Q: How does a small protein hold on to a strand edge whose few nonpolar side chains lie among charged ones? That is the problem posed by this Hsp20/alpha crystallin family protein from a Planctomycetales bacterium.
The target: MAERHSFFVPTRHPCAPDWQPPVDVYRCPRGWLVKVDLAGVRRDEIRVSCRQRQLVITGERRDCRVIDGQQAYSMEICYSQFERRIELPVEIEQLDIQVDYRDGMLLISLSQEGSS
The starting minibinder: PPPAYTATLRDLADGSLEVEIKRGDVTLAIVTFDAELRARIRPRLGRIVMRMYRHAVAVDRRNQ

This is the structural model for those sequences.
């Protein structure tokens, strides 16, 4: 007889208007590198907001492939507004900021002046 | 003619400063500094924006 213990299956909610992109933060010899996975987000929909010790990444991922007659069968990708808050162990005031976006990956470099 | 790269600085209603770097109509980066950080970096703002701009242009040209 198969054991009836339920295995944990995370509850999936329908995609909410707010979602949080995955983030990696690296300590580098010249400062910090923040990588944000924003696959499918247009570059002009990405805002990088800097505060004293915080980066806030906001924007919108649009699903522009609307075709008449479609019915959802299985949906896992989140769309609409995203926001990710990243606390840094240093104040941004003394850092230069460089922002790149390529292939759905946002790269934010934070480096001390004179580390060129 | 070569593409025109620009950095546009705008004051936002909440006191934040927005920096947008573009190639023509193509956005390369949009970065904001909240009002408190903006005030603290004011003496170096031109250098910060210039370096951000130069980096964005260099990366964009390499990818063209």
């Amino acid at each position: 007889m198969a054991e009836r213990h339920s295995f944990f299956v995370p509850t999936r909610h329908p995609c909410a208007p707010d979602w949080q992109p995955p983030v990696d933060v690296y300590r580098c010899p010249r400062g910090w590198l923040v990588k944000v996975d924003l696959a499918g987000v247009r570059r002009d929909e990405i805002r990088v907001s800097c505060r004293q010790r915080q980066l806030v990444i906001t924007g919108e991922r649009r699903d522009c492939r609307v075709i008449d007659g479609q019915q959802a069968y299985s949906m896992e990708i989140c769309y609409s507004q995203f926001e990710r808050r990243i606390e840094l162990p240093v104040e941004i005031e003394q850092l230069d900021i460089q922002v790149d976006y390529r292939d759905g990956m946002l790269l934010i470099s934070l480096s001390q002046e004179g580390s060129s | 003619p070569p593409p025109a790269y620009t950095a546009t600085l705008r004051d936002l209603a909440d006191g934040s400063l927005e920096v947008e770097i573009k190639r023509g109509d193509v956005t390369l980066a949009i970065v904001t500094f909240d009002a408190e950080l903006r005030a603290r970096i004011r003496p170096r703002l031109g250098r910060i924006v210039m370096r951000m701009y130069r980096h964005a242009v260099a990366v964009d040209r390499r990818n063209q």

A: The binder pairs its third strand with the target's backbone at V48 and C50, and lays a helix along the target's E93 to R102. These structures are computed models, and every binding outcome is a prediction drawn from them.

Q: Each mutant is compared with the current lead, initially the starting design. What does E36->L do? This helix glutamate only grazes the target's Q52.

A: The predicted effect is strongly negative, and no reliable complex emerges. So faint a contact does not explain the loss.

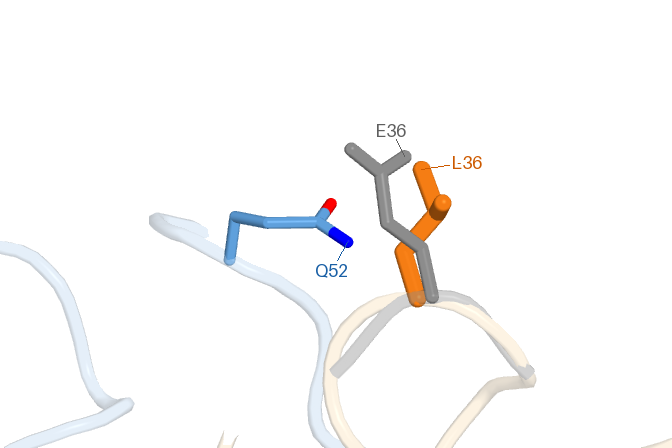
E36->L near the target's Q52, with the old side chain gray, the new one orange and target residues blue. Dashes in these pictures mark polar contacts in a single prediction; only those that persist from model to model count as bonds in the text.

Q: The binder's R44, also in the helix, hydrogen-bonds to the backbone of the target's E93. What about R44->A?

A: The modelled interaction gets much weaker, with no dependable placement. Alanine's side chain cannot donate that bond, which may help anchor the helix.

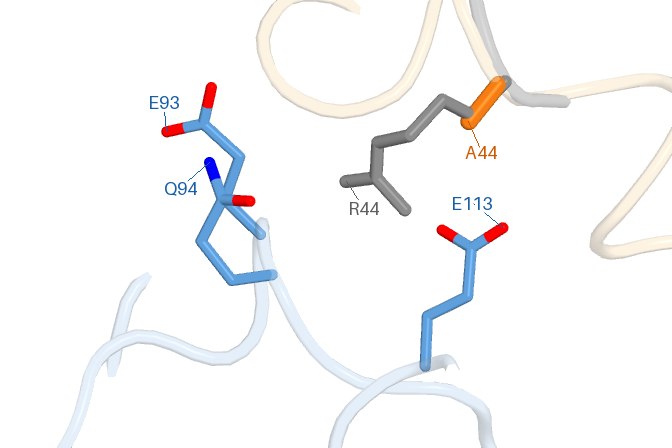
R44->A with the target's E93, Q94 and E113.

Q: Take A29->I, T32->I and N63->D together. In the strand, A29 touches the target's V99, while T32 pairs with V48 and C50 and hydrogen-bonds to S49. In the helix, N63 bonds to the target's R102.

A: This mutant is far inferior by the score, and its pose is uncertain. The three edits cannot be judged separately.

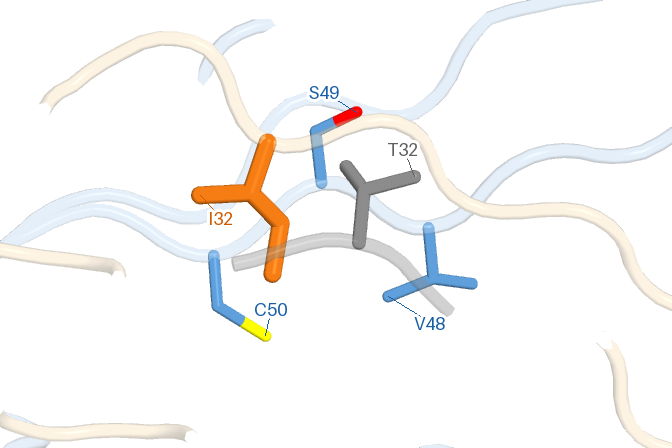
T32->I with the target's V48, S49 and C50.

Q: And N63->S alone, changing the residue that rests against and bonds to the target's R102?

A: It is predicted to weaken binding greatly, leaving no convincing arrangement. Serine can hydrogen-bond too, but may be too short to reach.

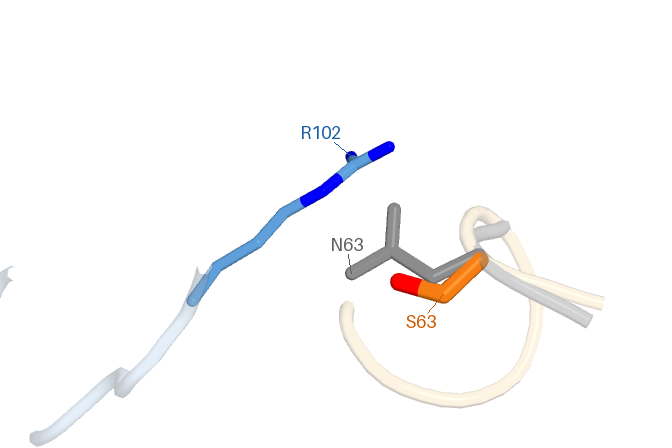
N63->S beside the target's R102.

Q: Midway along the binder's helix, H55 lies against the target's Q98. How does H55->T fare?

A: Far worse in the prediction, which settles on no clear pose. Threonine probably cannot replace the ring's flat surface, and its branching suits helices poorly.

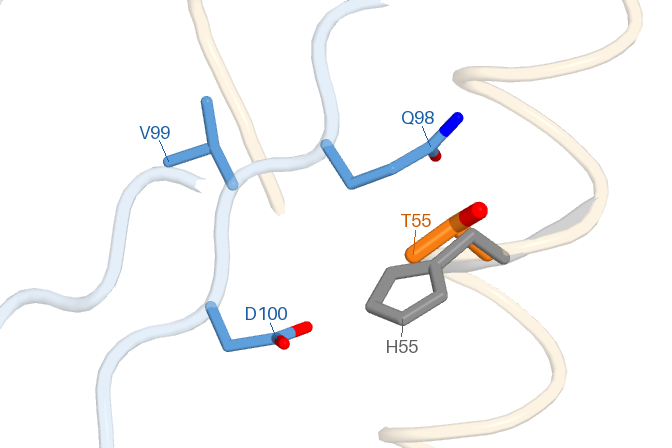
H55->T with the target's Q98, V99 and D100.

Q: What about R40->E? This helix arginine forms salt bridges with the target's E91 and E93.

A: The predicted effect is sharply negative, and the binder has no trustworthy position. A negative charge facing two glutamates likely turns attraction into repulsion.

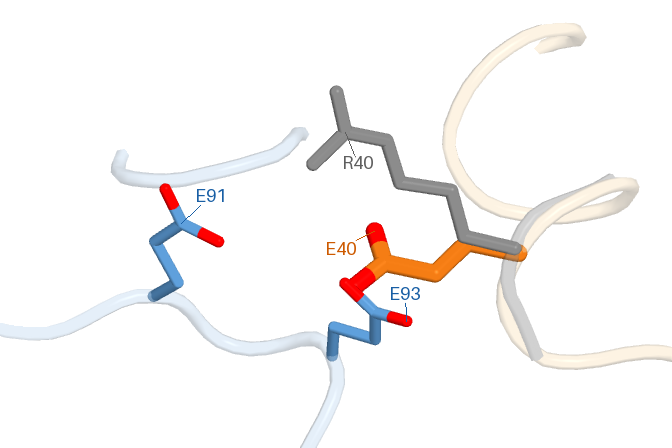
R40->E facing the target's E91 and E93.

Q: Consider Y5->D, V26->R and T32->I. The strand residues Y5 and V26 make no lasting target contact, while T32 bonds to the target's V48, S49 and C50.

A: The modelled interaction gets stronger, and this becomes the current lead. I32 keeps the backbone pairing and trades the S49 hydrogen bond for packing against the target's R47 and S49. The binder's M52 now reaches the target's I97. D5 stays out of contact, and R26 sits near the like-charged target R43. The added packing may help, but no edit is isolated. Evidently I32, also in the earlier triple mutant, can be accommodated.

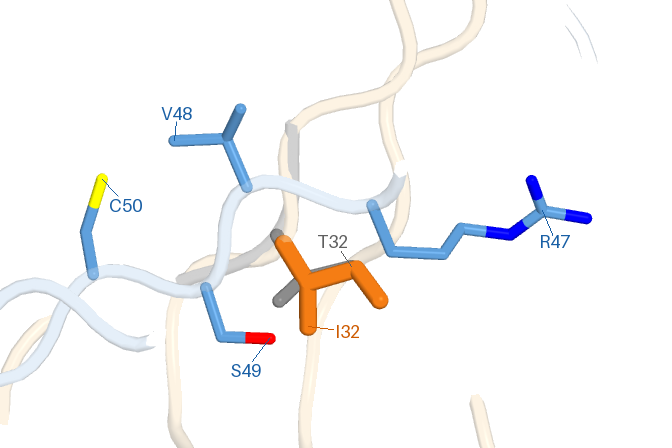
T32->I with the target's R47, V48, S49 and C50.

Q: The binder's I30 pairs with the target's V48 and touches D44 and R47. What happens with I30->M?

A: The mutant is far inferior by the score. M30 retains the pairing and the R47 contact but loses D44, and the binder's M52 leaves the target's I97. Branched isoleucine probably braces the strand better than flexible methionine.

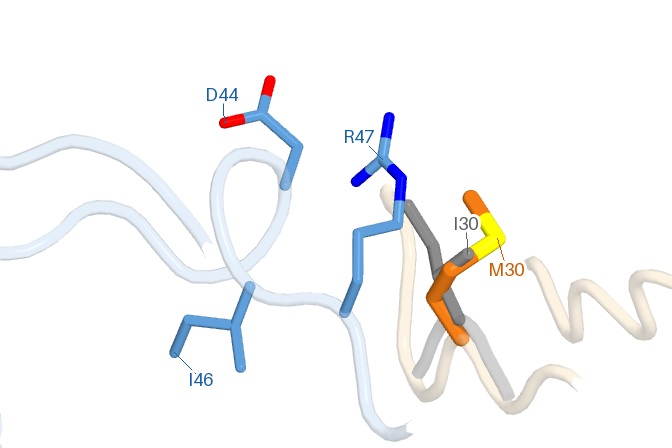
I30->M with the target's D44, I46 and R47.

Q: And A29->V, where the binder's strand meets the target's V99?

A: Predicted binding falls steeply, with no credible docking. There may be room for only a methyl group, which also fits the earlier mutant carrying I29.

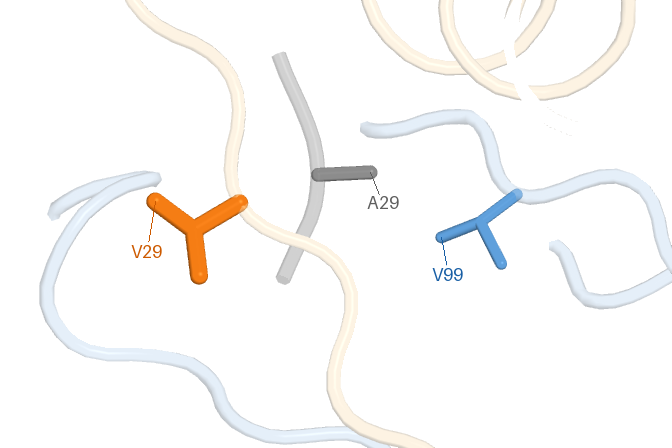
A29->V beside the target's V99.

Q: In that same strand, V31 now only brushes the target's V48, C50 and V99. What does V31->F do?

A: It is predicted to weaken binding severely, and the pose becomes unreliable. Light contact need not mean spare room, and the ring may crowd the paired strands.

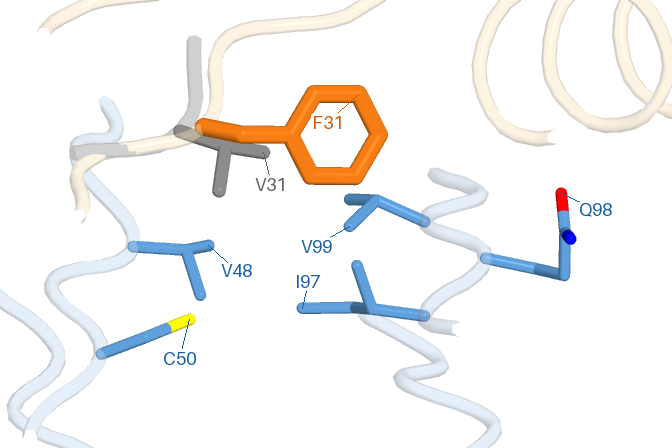
V31->F among the target's V48, C50, I97 and V99.

Q: Late in the binder's helix, V59 rests on the target's D100. What about V59->A?

A: The predicted effect is positive, making this the current lead. A59 still touches D100, and the binder's R26 is no longer close to the target's R43. Alanine favors helices and puts less nonpolar bulk beside a carboxylate, either of which may help.

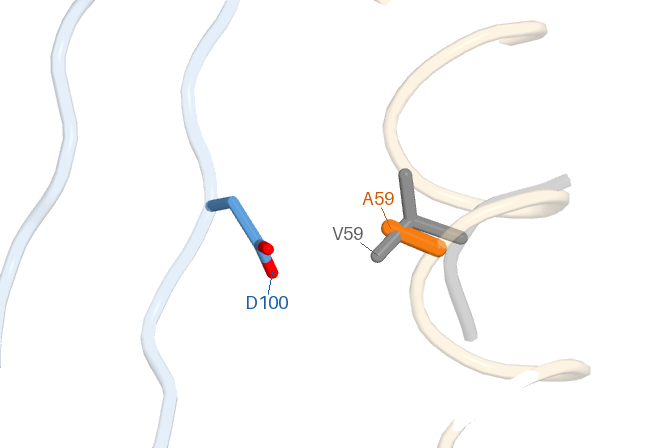
V59->A beside the target's D100.

Q: Take E18->N, R44->Q and R51->I. E18, in the binder's second strand, forms a salt bridge with the target's R47. R44 engages the target's E93 and now E113, and R51, further along the helix, bridges to D96.

A: The modelled interaction gets far weaker, without a well-defined complex. Every edit removes a paired charge, a likely cost that cannot be divided among them.

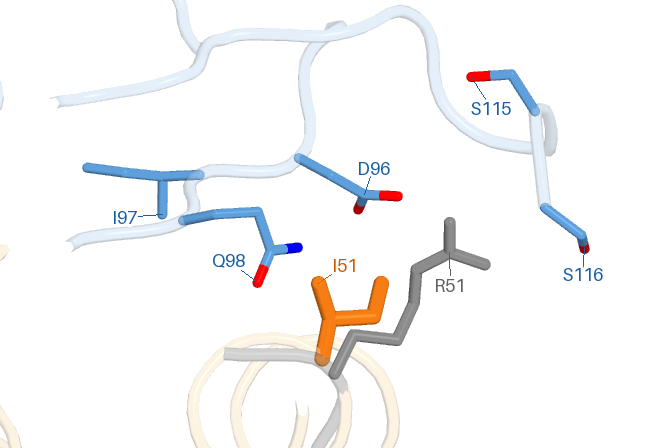
R51->I with the target's D96, I97 and Q98.

Q: What about E18->W alone, at the salt bridge to the target's R47?

A: The predicted effect is heavily negative, with the placement left in doubt. Tryptophan can stack on arginine, but apparently does not substitute for the charge here.

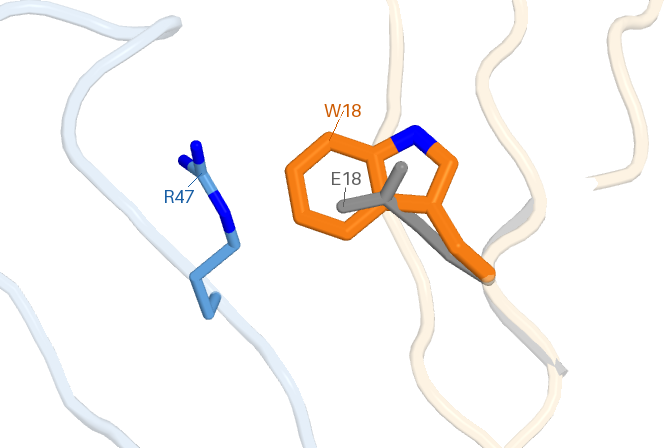
E18->W beside the target's R47.

Q: How do I30->R, M52->L and H55->F fare together? I30 contacts the target's D44, R47 and V48, M52 touches I97, and H55 touches Q98.

A: They are predicted to weaken binding greatly, and no secure pose appears. R30 might repel the target's R47, though the other edits could matter as much.

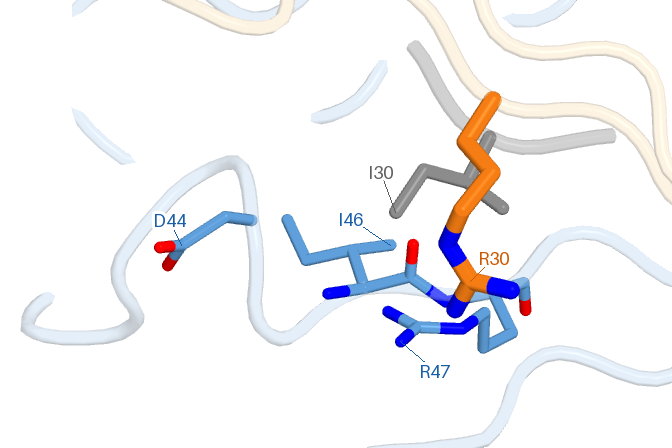
I30->R with the target's D44, I46 and R47.

Q: The binder's I48, in the helix, just skims the target's D96. What does I48->T do?

A: The mutant is about level by the score, so the current lead stays. T48 makes no persistent contact, suggesting that this position contributes little. The binder's R26 returns near the target's R43, so that repulsion seems minor.

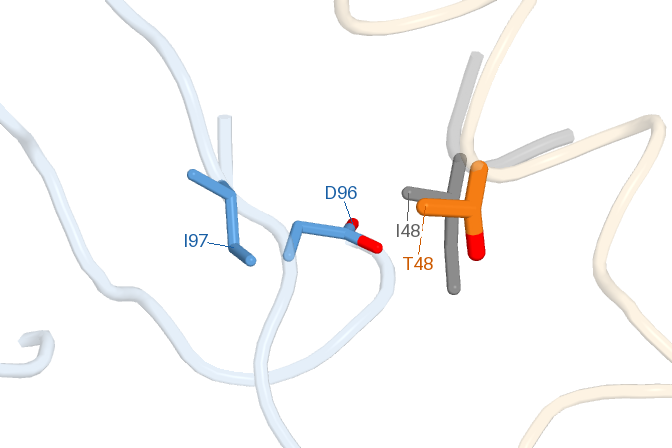
I48->T near the target's D96 and I97.

Q: Consider E18->R, R47->Q and N63->R. The binder's E18 pairs with the target's R47, the binder's own R47, in the helix, pairs with E113, and N63 bonds to R102.

A: The modelled interaction gets much weaker, with no reliable binding geometry. Two new arginines would face target arginines while another salt bridge goes, all plausible but unseparated costs.

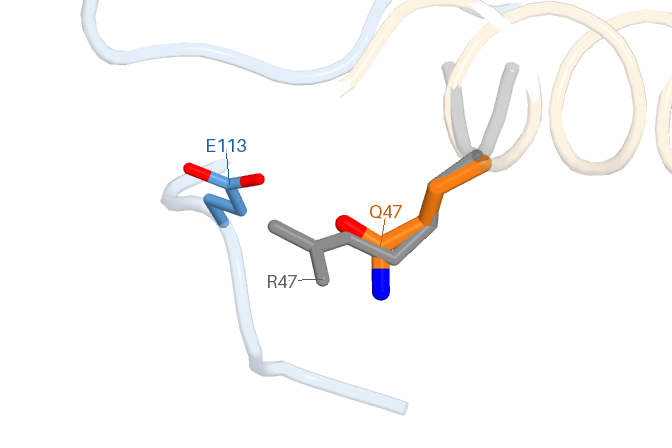
The binder's R47->Q near the target's E113.

Q: And Y53->L, at a helix position with no regular target contact?

A: It is predicted to strengthen binding and becomes the current lead. L53 makes no steady contact either, and a salt bridge between the binder's D60 and the target's R43 disappears. The contacts do not explain the gain, though leucine may suit the binder's own fold.

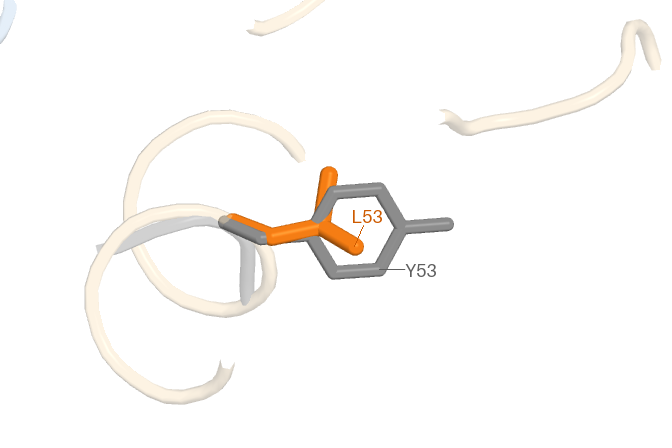
Y53->L, with no target residue near enough to draw.

Q: What about F33->P, L37->A and R51->E? F33, in the strand, touches the target's C50 and I97. L37, in the helix, touches C50, R51, I92 and E93. The binder's R51 bridges to D96 and E113.

A: This mutant is far inferior by the score and has no convincing pose. Proline may distort the strand, alanine sheds packing, and glutamate would face two acids, but their shares are unknown.

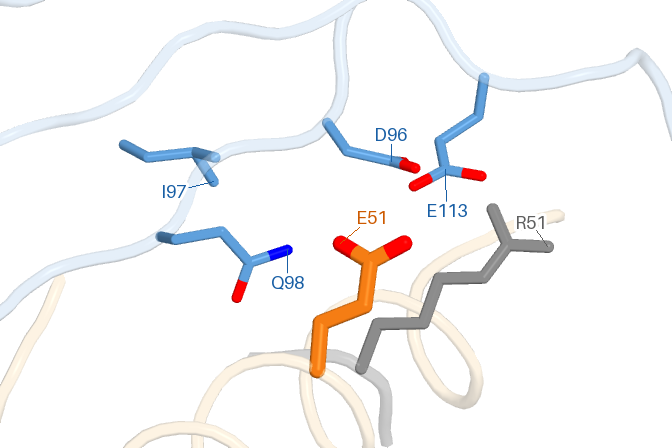
The binder's R51->E with the target's D96, I97, Q98 and E113.

Q: Which design is best overall?

A: The one carrying Y5->D, V26->R, T32->I, V59->A and Y53->L. It is far superior to the start by the score, and its interface is predicted with confidence.
Its sequence: PPPADTATLRDLADGSLEVEIKRGDRTLAIVIFDAELRARIRPRLGRIVMRMLRHAVAADRRNQ

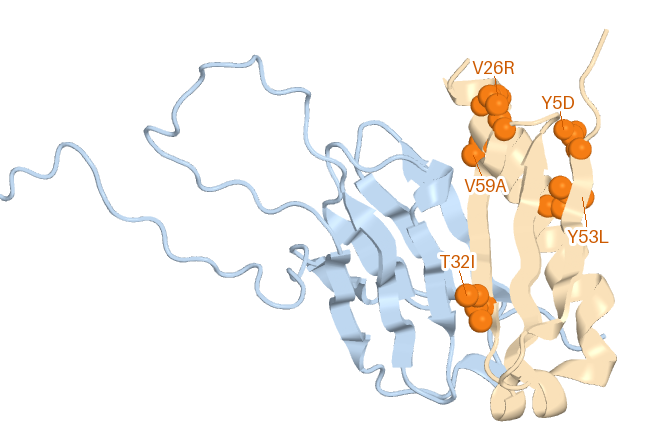
The final complex, target pale blue and binder pale orange, with side chains that differ from the start as orange spheres.

Q: What does this target want from a binder?

A: The predictions favor a strand paired with the target's V48 and C50, with a small A29, a modest V31 and branched I30 and I32, although I32 is never tested alone. The binder's F33, L37 and M52 cover the nonpolar patch around the target's C50, I92 and I97, but are likewise changed only in combinations.

They also favor complementary charges: the binder's E18 facing the target's R47, and its R40, R44 and R51 facing E93, D96 and E113. Along the helix, they prefer H55 on the target's Q98, a small A59 on D100 and N63 at R102. Away from the contacts, leucine is preferred to tyrosine at binder position 53.

The models argue against adding bulk at binder positions 29 and 31, removing or reversing those charges, and shortening H55 or N63. Even a marginal contact such as the binder's E36 should not be assumed free to change.